# Mutating a nanobody against a CheW domain protein

The target is a CheW domain protein from Salinarchaeum.

Target sequence: MELPEELIGIEEELDIDETAEPDVALGETEAEGQRQEEEEEREQFVRFSLGDQSYALHVNAVRRLVDVGERTRVPRTSEAIDGITDLRGEITAVIDPRVLFGLPESERSVDVQELIVFATGSNQGNAGIRVDVVDGVEAIPVSHVVLEPEDVSTDAEMVSQRLEEPLVAGLIREDDGEGGFEYTPVVDVDAMLDVARKVTV

Starting nanobody, numbered sequentially rather than by an antibody scheme: QVQLQESGGGLVQPGGSLRLSCAASGDIDDFLFLGWYRQSPGKQRELVATITVGTGRAHVYSVKGRFTISRENAKNAWYLQMNSLKPEDTGVYYCHAYSPEDGESWGQGTQVTVSS

Modelled complex:
């Protein structure tokens, strides 16, 4: 009876099994942290790219993944709103996250771009972001998700700066294979939607 | 709740091939991801391959080049084609699907044994 965490659906990705098993005699007394011996808690993330920059979203924030289709420009020319599209009869706002992140325009043709449609839970209609590539889904140990600079013992200044970037809810920390770490921002979807609604020209 | 049922496992010699099938009781177009996991003896369950339903794009993990995932909407099913099998591919294979409404769905698992 295991434990997909809540709705996050923890997958047993083996990449991250930090098994430095430190058999210090004292360690495992508390008998059973409930499930015991088996599995570290994990959360699933969808990874995506904007140019050569990598980002992540909690999987529970994603409702649909589709190819970018035709968009109709909204008359009130918000730069963050690329337009609207019809997804099976549901009007969906297409957000260009590059505007919100201050990134250059994509060099990839829209024909090969993908749309991540959010699971907003709001009655305000559907929205999604246009991305260059959805790289896949991955289960990440919760201990590898950095929410505050104090969560790391190295790189704290850089982590603090990255966590202060707009619309970042956290960082996924991964071993870069050279003795250091690579950090992937987790996007704060609610904050992104709030900012996109306010970007009006 | 959608029910998932695997089939196609069995015993095979190294270098051989198997095709696993997963049949779903519900419409597979309602999922976000369709996939396959495996659990080798003494190891944790690991992701093998996924299809992103809305785009049809496939991702294959850790067995690059030997396994292929595909789906067949007419049969409401998806498949794992496993070629060039090796003894380390031995394990229990589970089909898996994720939807925002229901979360994860898992099959009961099918045994694949590659005898050396």
């Amino acid at each position: 009876m295991e434990l997909p965490e809540e709705l996050i659906g923890i997958e047993e990705e083996l990449d991250i099994d930090e098994t430095a098993e430190p058999d210090v005699a004292l360690g495992e007394t508390e008998a059973e942290g409930q499930r015991q011996e088996e599995e570290e808690e994990r959360e699933q993330f969808v990874r995506f790219s904007l140019g050569d920059q990598s980002y992540a979203l909690h999987v529970n924030a994603v409702r649909r993944l589709v190819d970018v289709g035709e968009r109709t420009r909204v008359p009130r020319t918000s730069e963050a709103i690329d337009g609207i599209t019809d997804l099976r009869g549901e009007i969906t706002a297409v957000i260009d996250p590059r505007v919100l992140f201050g990134l250059p325009e994509s060099e990839r043709s829209v024909d090969v771009q993908e749309l991540i449609v959010f699971a907003t839970g709001s009655n305000q209609g559907n929205a999604g972001i246009r991305v260059d590539v959805v790289d896949g889904v991955e289960a990440i140990p919760v201990s590898h998700v950095v929410l505050e600079p104090e969560d790391v013992s190295t790189d704290a200044e850089m982590v603090s700066q990255r966590l202060e970037e707009p619309l970042v809810a956290g960082l996924i920390r991964e071993d870069d294979g050279e003795g250091g770490f690579e950090y992937t921002p987790v996007v704060d979807v609610d904050a992104m939607l709030d900012v996109a609604r306010k970007v009006t020209v | 709740q959608v029910q998932l049922q695997e089939s196609g496992g069995g015993l095979v010699q190294p270098g051989g091939s198997l095709r696993l099938s997963c049949a779903a009781s519900g419409d597979i177009d309602d999922f976000l991801f369709l996939g396959w996991y495996r659990q080798s003896p003494g190891k944790q369950r690991e992701l093998v391959a996924t299809i992103t339903v809305g785009t049809g794009r496939a991702h294959v993990y850790s067995v690059k080049g030997r396994f292929t995932i595909s789906r067949e909407n007419a049969k409401n099913a998806w498949y794992l084609q496993m070629n060039s099998l090796k003894p380390e591919d031995t394990g229990v294979y589970y089909c898996h699907a994720y939807s925002p409404e229901d979360g994860e769905s898992w099959g009961q698992g099918t045994q694949v044994t590659v005898s050396s």

Every structure and outcome here comes from computation, and none has been measured.

## Trial 1

F33G + G54V + H96R gives a large predicted loss against the parent, the best design so far, which here is the starting nanobody. In the parent, F33 of CDR1 rests on a hydrophobic patch formed by the target's strand residues V46, L65 and V137. Glycine leaves nothing to cover it. Valine adds bulk where G54 of CDR2 skims the target's L65, V66 and D67, while H96 of CDR3 has no lasting contact to lose. The variant cannot be placed reliably, so no single mutation can be blamed.

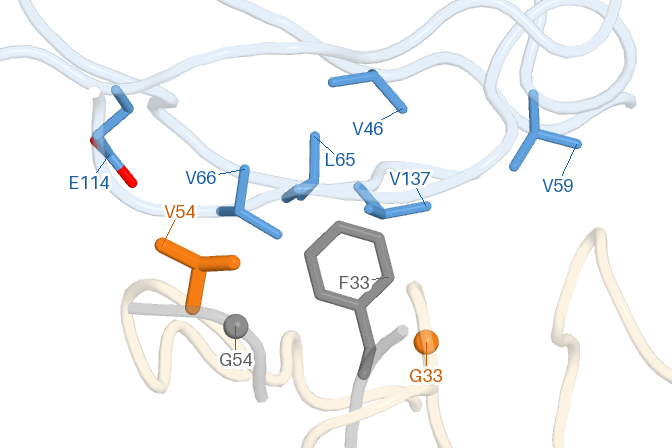
F33G and G54V near the target's V46, L65, V66 and V137, with old side chains gray, new ones orange and target residues blue. The close-ups each come from a single predicted structure, whose polar contacts are dashed; the text counts only contacts that most of the models share.

## Trial 2

L32K + P100Y + G103A is predicted to bind much more weakly. Lysine puts a charge where L32 of CDR1 lies against the target's L65, and near its R63 and R64, which may repel it. In CDR3, tyrosine replaces a rigid proline that grazes the target's V62 and R63, while G103 has no regular partner. No dependable pose emerges to test these ideas, and the parent stays.

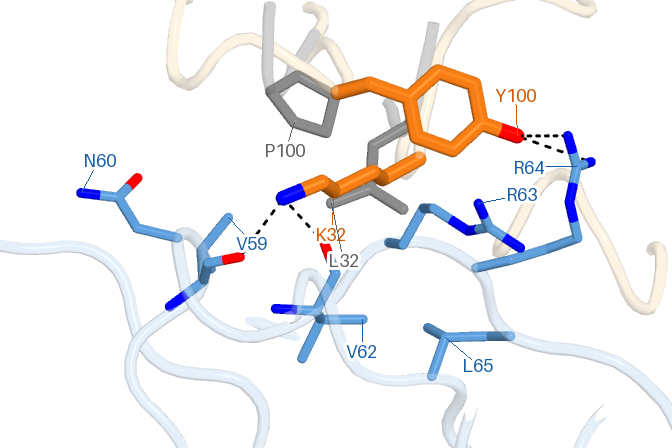
L32K and P100Y beside the target's V62, R63, R64 and L65.

## Trial 3

The calculation disfavors F33S + R57Q + G103Y. Serine is a small, polar substitute for the ring on the hydrophobic patch. R57 of CDR2 forms salt bridges with the target's D67 and E114, which neutral glutamine cannot do. Tyrosine enlarges a position with no stable contact. The variant's placement is uncertain, and it is dropped.

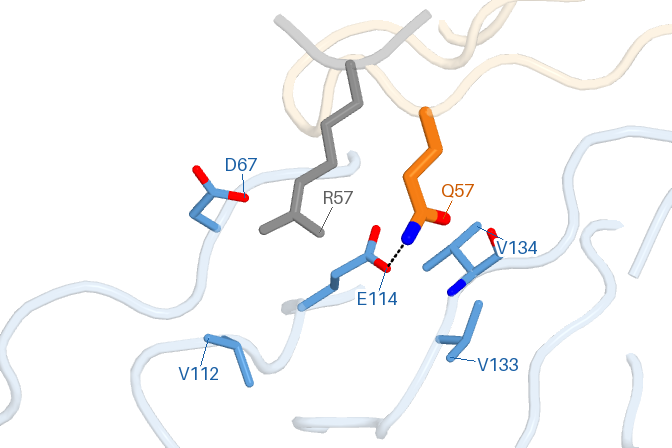
R57Q with the target's D67, V112 and E114.

## Trial 4

Y98G leaves predicted affinity about unchanged. Y98 of CDR3 leans on V59, in a helix of the target, and glycine gives up that contact. The ring apparently contributes little in this pose. The parent is retained.

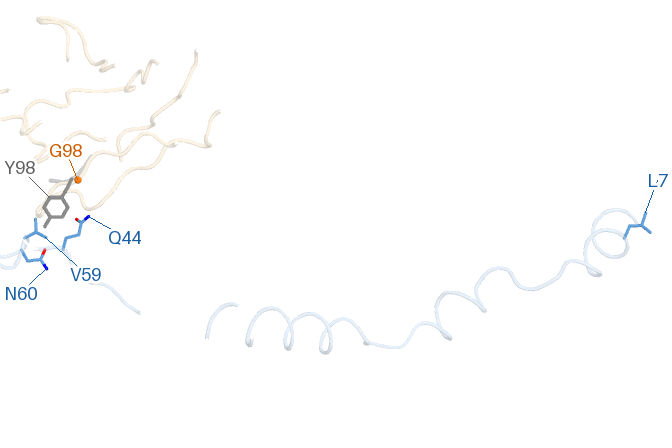
Y98G near the target's Q44, V59 and N60.

## Trial 5

With T50I, the calculation finds essentially no difference. T50 of CDR2 makes no consistent contact, whereas isoleucine reaches the target's G136 and V137. A nonpolar side chain suits that surface, but extra contact need not mean a predicted gain. The mutation is not carried forward.

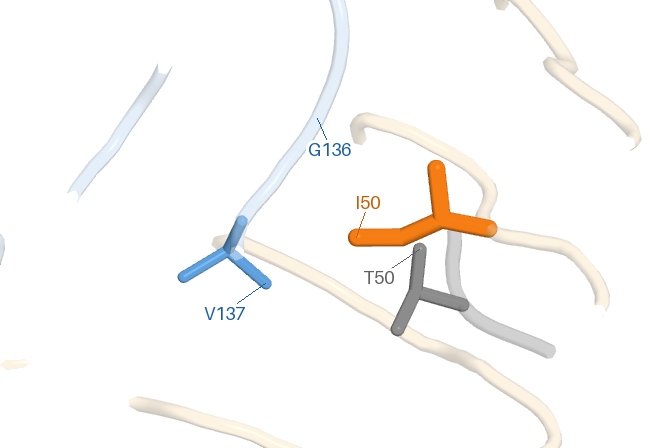
T50I next to the target's G136 and V137.

## Trial 6

F33L + T52S + R57Q brings a predicted gain and becomes the parent. Leucine keeps position 33 hydrophobic and still meets the target's L65, but exchanges V46 and V137 for V134 and G136. In CDR2, T52 lies against the target's L65, whereas serine hydrogen-bonds to its E114. Q57 stays against E114 without the salt bridges.

The nanobody also shifts, so that its framework Y61 hydrogen-bonds to the target's D135 and its CDR3 residue E104 touches the target's V137. These new contacts may outweigh the lost charge pairing, though the mutations cannot be credited separately.

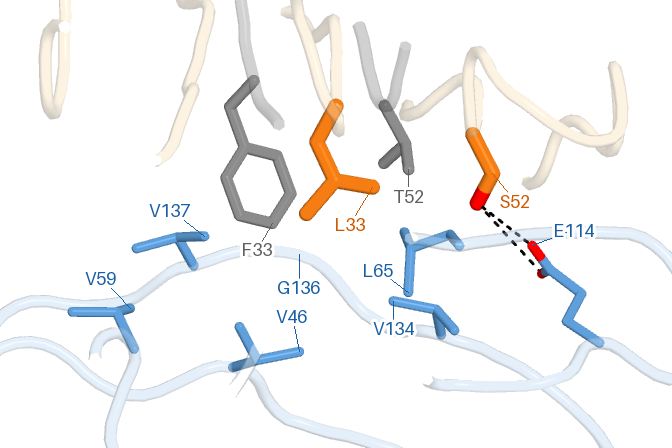
F33L and T52S among the target's L65, E114, V134, G136 and V137.

## Trial 7

Predicted affinity is far lower for G54F + T55M + Y98F. T55 of CDR2 sits against the target's V66, D67 and E114 and hydrogen-bonds to E114, a role methionine's side chain cannot fill. Phenylalanine at 54 may crowd the target's L65, which glycine only brushes. Y98, resting on the target's V59 and V137, loses just its hydroxyl. With no trustworthy pose, the cause remains open, and the parent is unchanged.

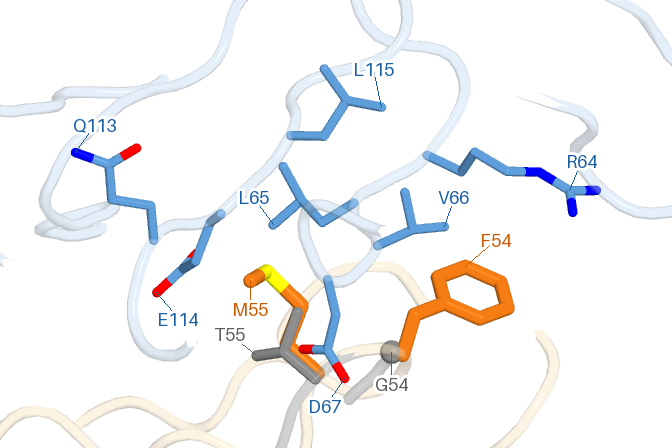
T55M and G54F by the target's L65, V66, D67 and E114.

## Trial 8

L33F + Q57R + Y98I is predicted to bind much more tightly and is the new parent. The restored F33 covers the target's V46, L65, G136 and V137, and R57 recovers its salt bridges with the target's D67 and E114. I98 keeps tyrosine's contacts with the target's V59 and V137 and adds Q44.

As the pose adjusts, the nanobody's L32 reaches the target's V62, and its T50 meets V137. Framework Y37 trades a hydrogen bond to the target's V137 backbone for one to Q44, while S52 and T55 lose theirs to the target's E114. This design differs from the start only by T52S + Y98I. A compact branched side chain at 98 may let the surfaces fit better, but no trial isolates it.

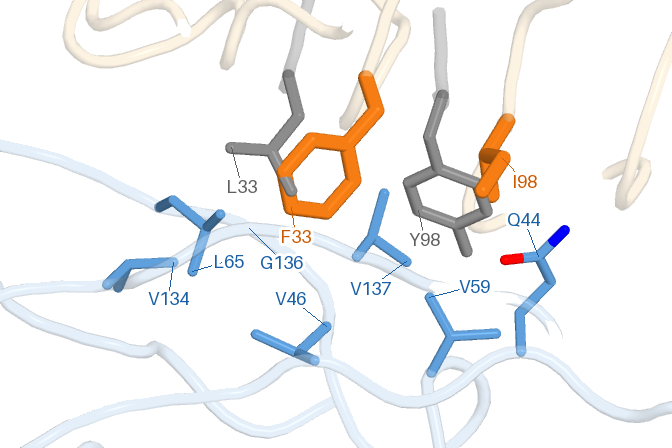
L33F and Y98I with the target's Q44, V46, V59, L65 and V137.

## Trial 9

L32Y + R57K + I98Y produces a large predicted loss. L32 now lies along the target's V62, R63 and R64, and I98 against its Q44, V59 and V137, so tyrosines may be too bulky for this fit. Lysine keeps the charge at 57 but lacks arginine's broad guanidinium group for engaging the target's D67 and E114. The binding mode is unresolved, and none of the mutations is kept.

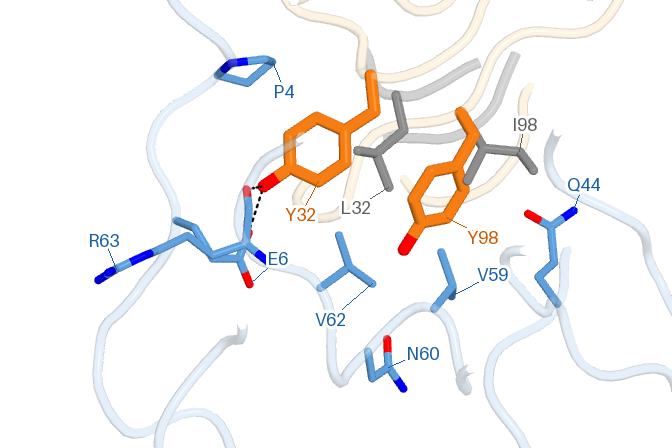
L32Y and I98Y near the target's Q44, V59, V62 and R63.

## Trial 10

F33W + G54F + R57A is strongly disfavored by the calculation. Tryptophan may overfill the patch that F33 covers, and phenylalanine brings a ring to where G54 just reaches the target's L65 and V66. Alanine cannot pair with the target's D67 or E114. No convincing complex is found, so the parent stands.

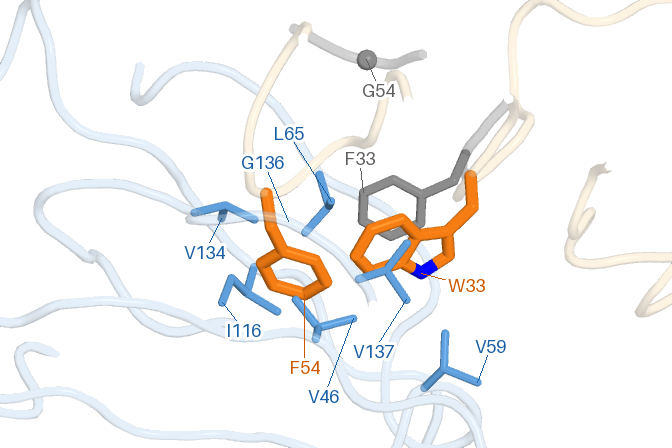
G54F and F33W, laid onto the parent's pose, with the target's V46, L65, G136 and V137.

## Trial 11

For T50L + H59K + P100E, predicted affinity is much lower. Leucine extends T50's contact with the target's V137 to G136, and glutamate stays against the target's R63 as proline does, without forming a salt bridge. H59 of CDR2 hydrogen-bonds to the backbone of the target's V134 and D135 and lies over D135 and G136. Lysine keeps only the D135 interactions.

The nanobody moves, and its Y37 and I98 both lose touch with the target's Q44. The weaker hold on the strand and on Q44 may explain the result, and the variant is discarded. Placing opposite charges near each other does not ensure that they pair.

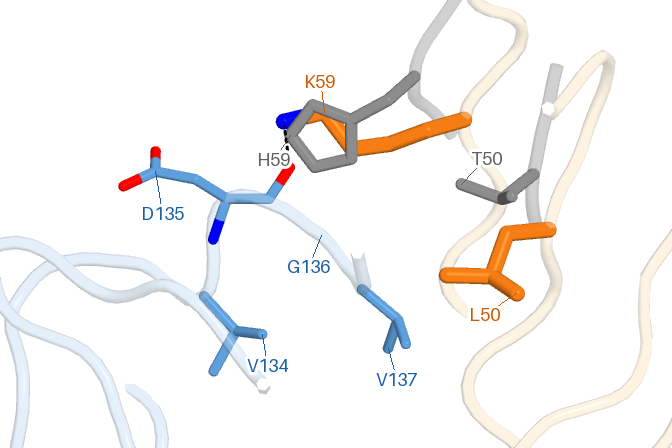
H59K and T50L along the target's V134, D135, G136 and V137.

## Trial 12

D29S + I98F + E104L is predicted to bind far more weakly. D29 of CDR1 makes only glancing contact with the target's loop residue R88. E104 hydrogen-bonds to the target's Q44, which leucine's side chain cannot do, and phenylalanine puts a ring in I98's place beside that same glutamine. Disruption around Q44 is plausible, but the modelled pose is too uncertain to show it. The parent remains.

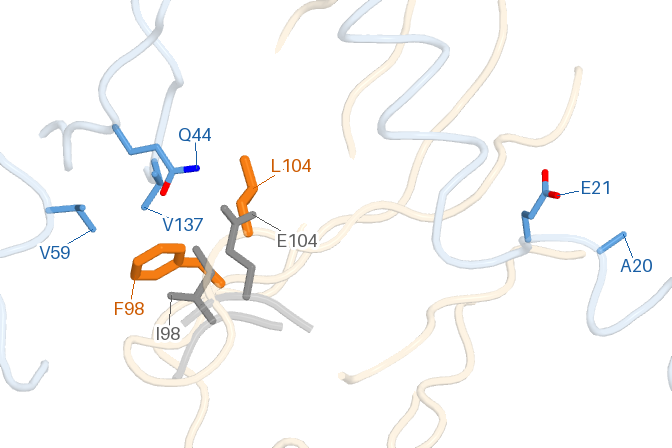
I98F and E104L near the target's Q44, V59 and V137.

## Trial 13

D29S alone is favored by the calculation and is carried forward. Serine, like aspartate, hardly meets the target's R88, but the pose shifts and the nanobody's neighboring D30 forms a salt bridge with that arginine. Removing the adjacent negative charge may help D30 settle into position. The result also suggests that the predicted loss in trial 12 comes from one or both of the CDR3 mutations.

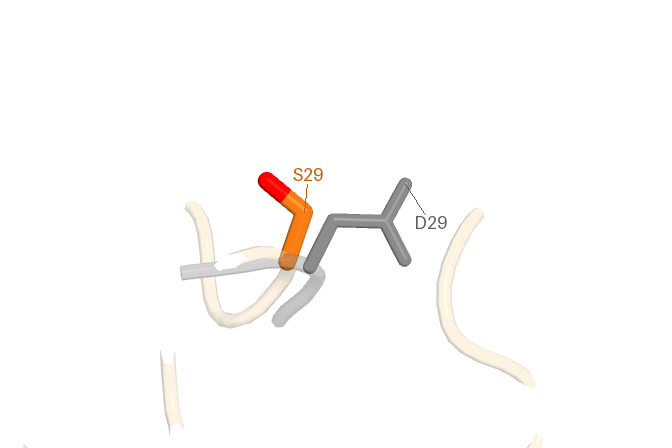
D29S, with no target residue close enough to be drawn.

## Trial 14

A large predicted loss follows L32V + F33I + G54L. The shorter valine may not reach the target's V62 and R64 as L32 does, and isoleucine lacks the flat ring that F33 spreads over the hydrophobic patch. Leucine at 54 adds bulk near the target's L65. All are nonpolar, so shape is a likely problem, though no reliable pose confirms it. The parent is kept.

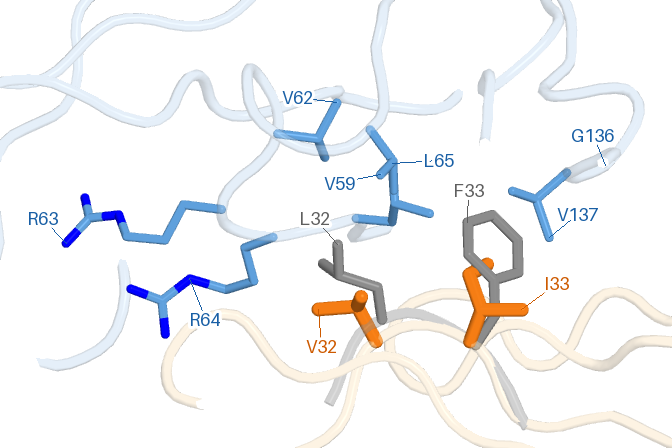
L32V and F33I, overlaid on the parent's pose, with the target's V62, R64, L65 and V137.

## Trial 15

The calculation strongly disfavors S29G + D30Q + L32Y. Glutamine removes the charge that pairs D30 with the target's R88, and glycine may loosen CDR1 where S29 skirts that residue. Tyrosine enlarges the side chain facing the target's V62 and R64. The variant finds no well-defined position and does not replace the parent.

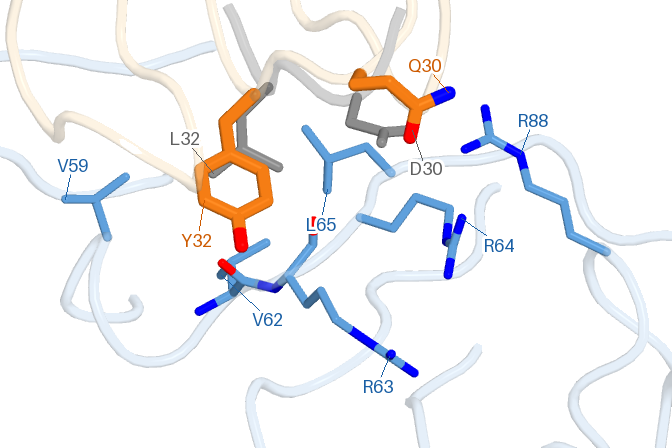
L32Y and D30Q, placed on the parent's pose, with the target's V62, R64 and R88.

## Trial 16

L32Y + T55G + R57Q has a far lower predicted affinity. Tyrosine again replaces the leucine against the target's V62 and R64. Glycine removes the side chain that touches the target's V66 and D67, and glutamine forfeits the salt bridges to its D67 and E114. R57Q is part of a predicted gain in trial 6, so its effect may depend on its companions. The pose is too doubtful to tell, and the parent stays.

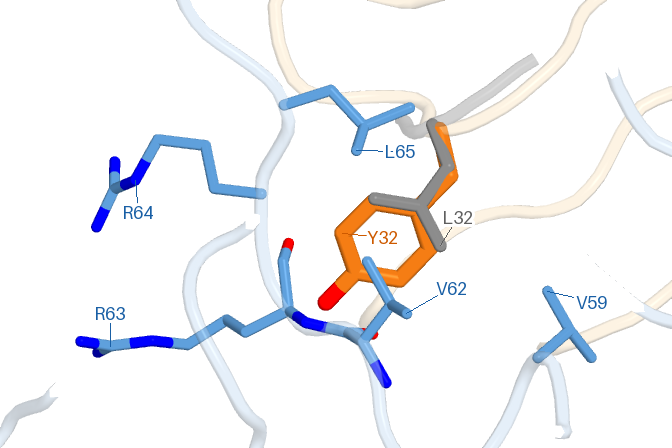
L32Y, superimposed on the parent's pose, beside the target's V62, R63 and R64.

## What the predictions favor

The best design comes from trial 13 and carries D29S + T52S + Y98I. It is predicted to bind much more tightly than the start, with a confidently modelled interface.

Final sequence: QVQLQESGGGLVQPGGSLRLSCAASGDISDFLFLGWYRQSPGKQRELVATISVGTGRAHVYSVKGRFTISRENAKNAWYLQMNSLKPEDTGVYYCHAISPEDGESWGQGTQVTVSS

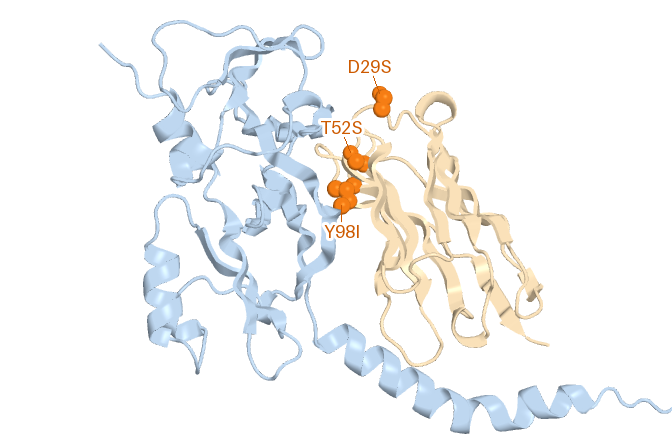
The whole final complex, with the target pale blue, the nanobody pale orange and the side chains that differ from the start as orange spheres.

The predictions favor a hydrophobic center of well-fitted side chains. The nanobody's F33 covers the target's V46, L65, G136 and V137, its I98 meets Q44, V59 and V137, and its L32 lies against V62 and R64. Leucine at 33 also appears in an improved design.

Around that center, the modelled target takes matching polar partners. Its D67 and E114 pair with the nanobody's R57, and its R88 with D30, helped by a neutral serine at 29. The target's V134 and D135 backbone hydrogen-bonds to the nanobody's H59, and its Q44 to Y37 and E104. Small residues suffice at the nanobody's 50 and 55, against the target's V137 and its V66 and D67, respectively.

The predictions argue against side chains in place of the nanobody's G54, tyrosine or lysine at 32, tiny or oversized residues at 33, a ring in place of I98, and loss of the hydrogen bonds to the target's Q44. These warnings all come from combined mutations, so each is tentative for any single position.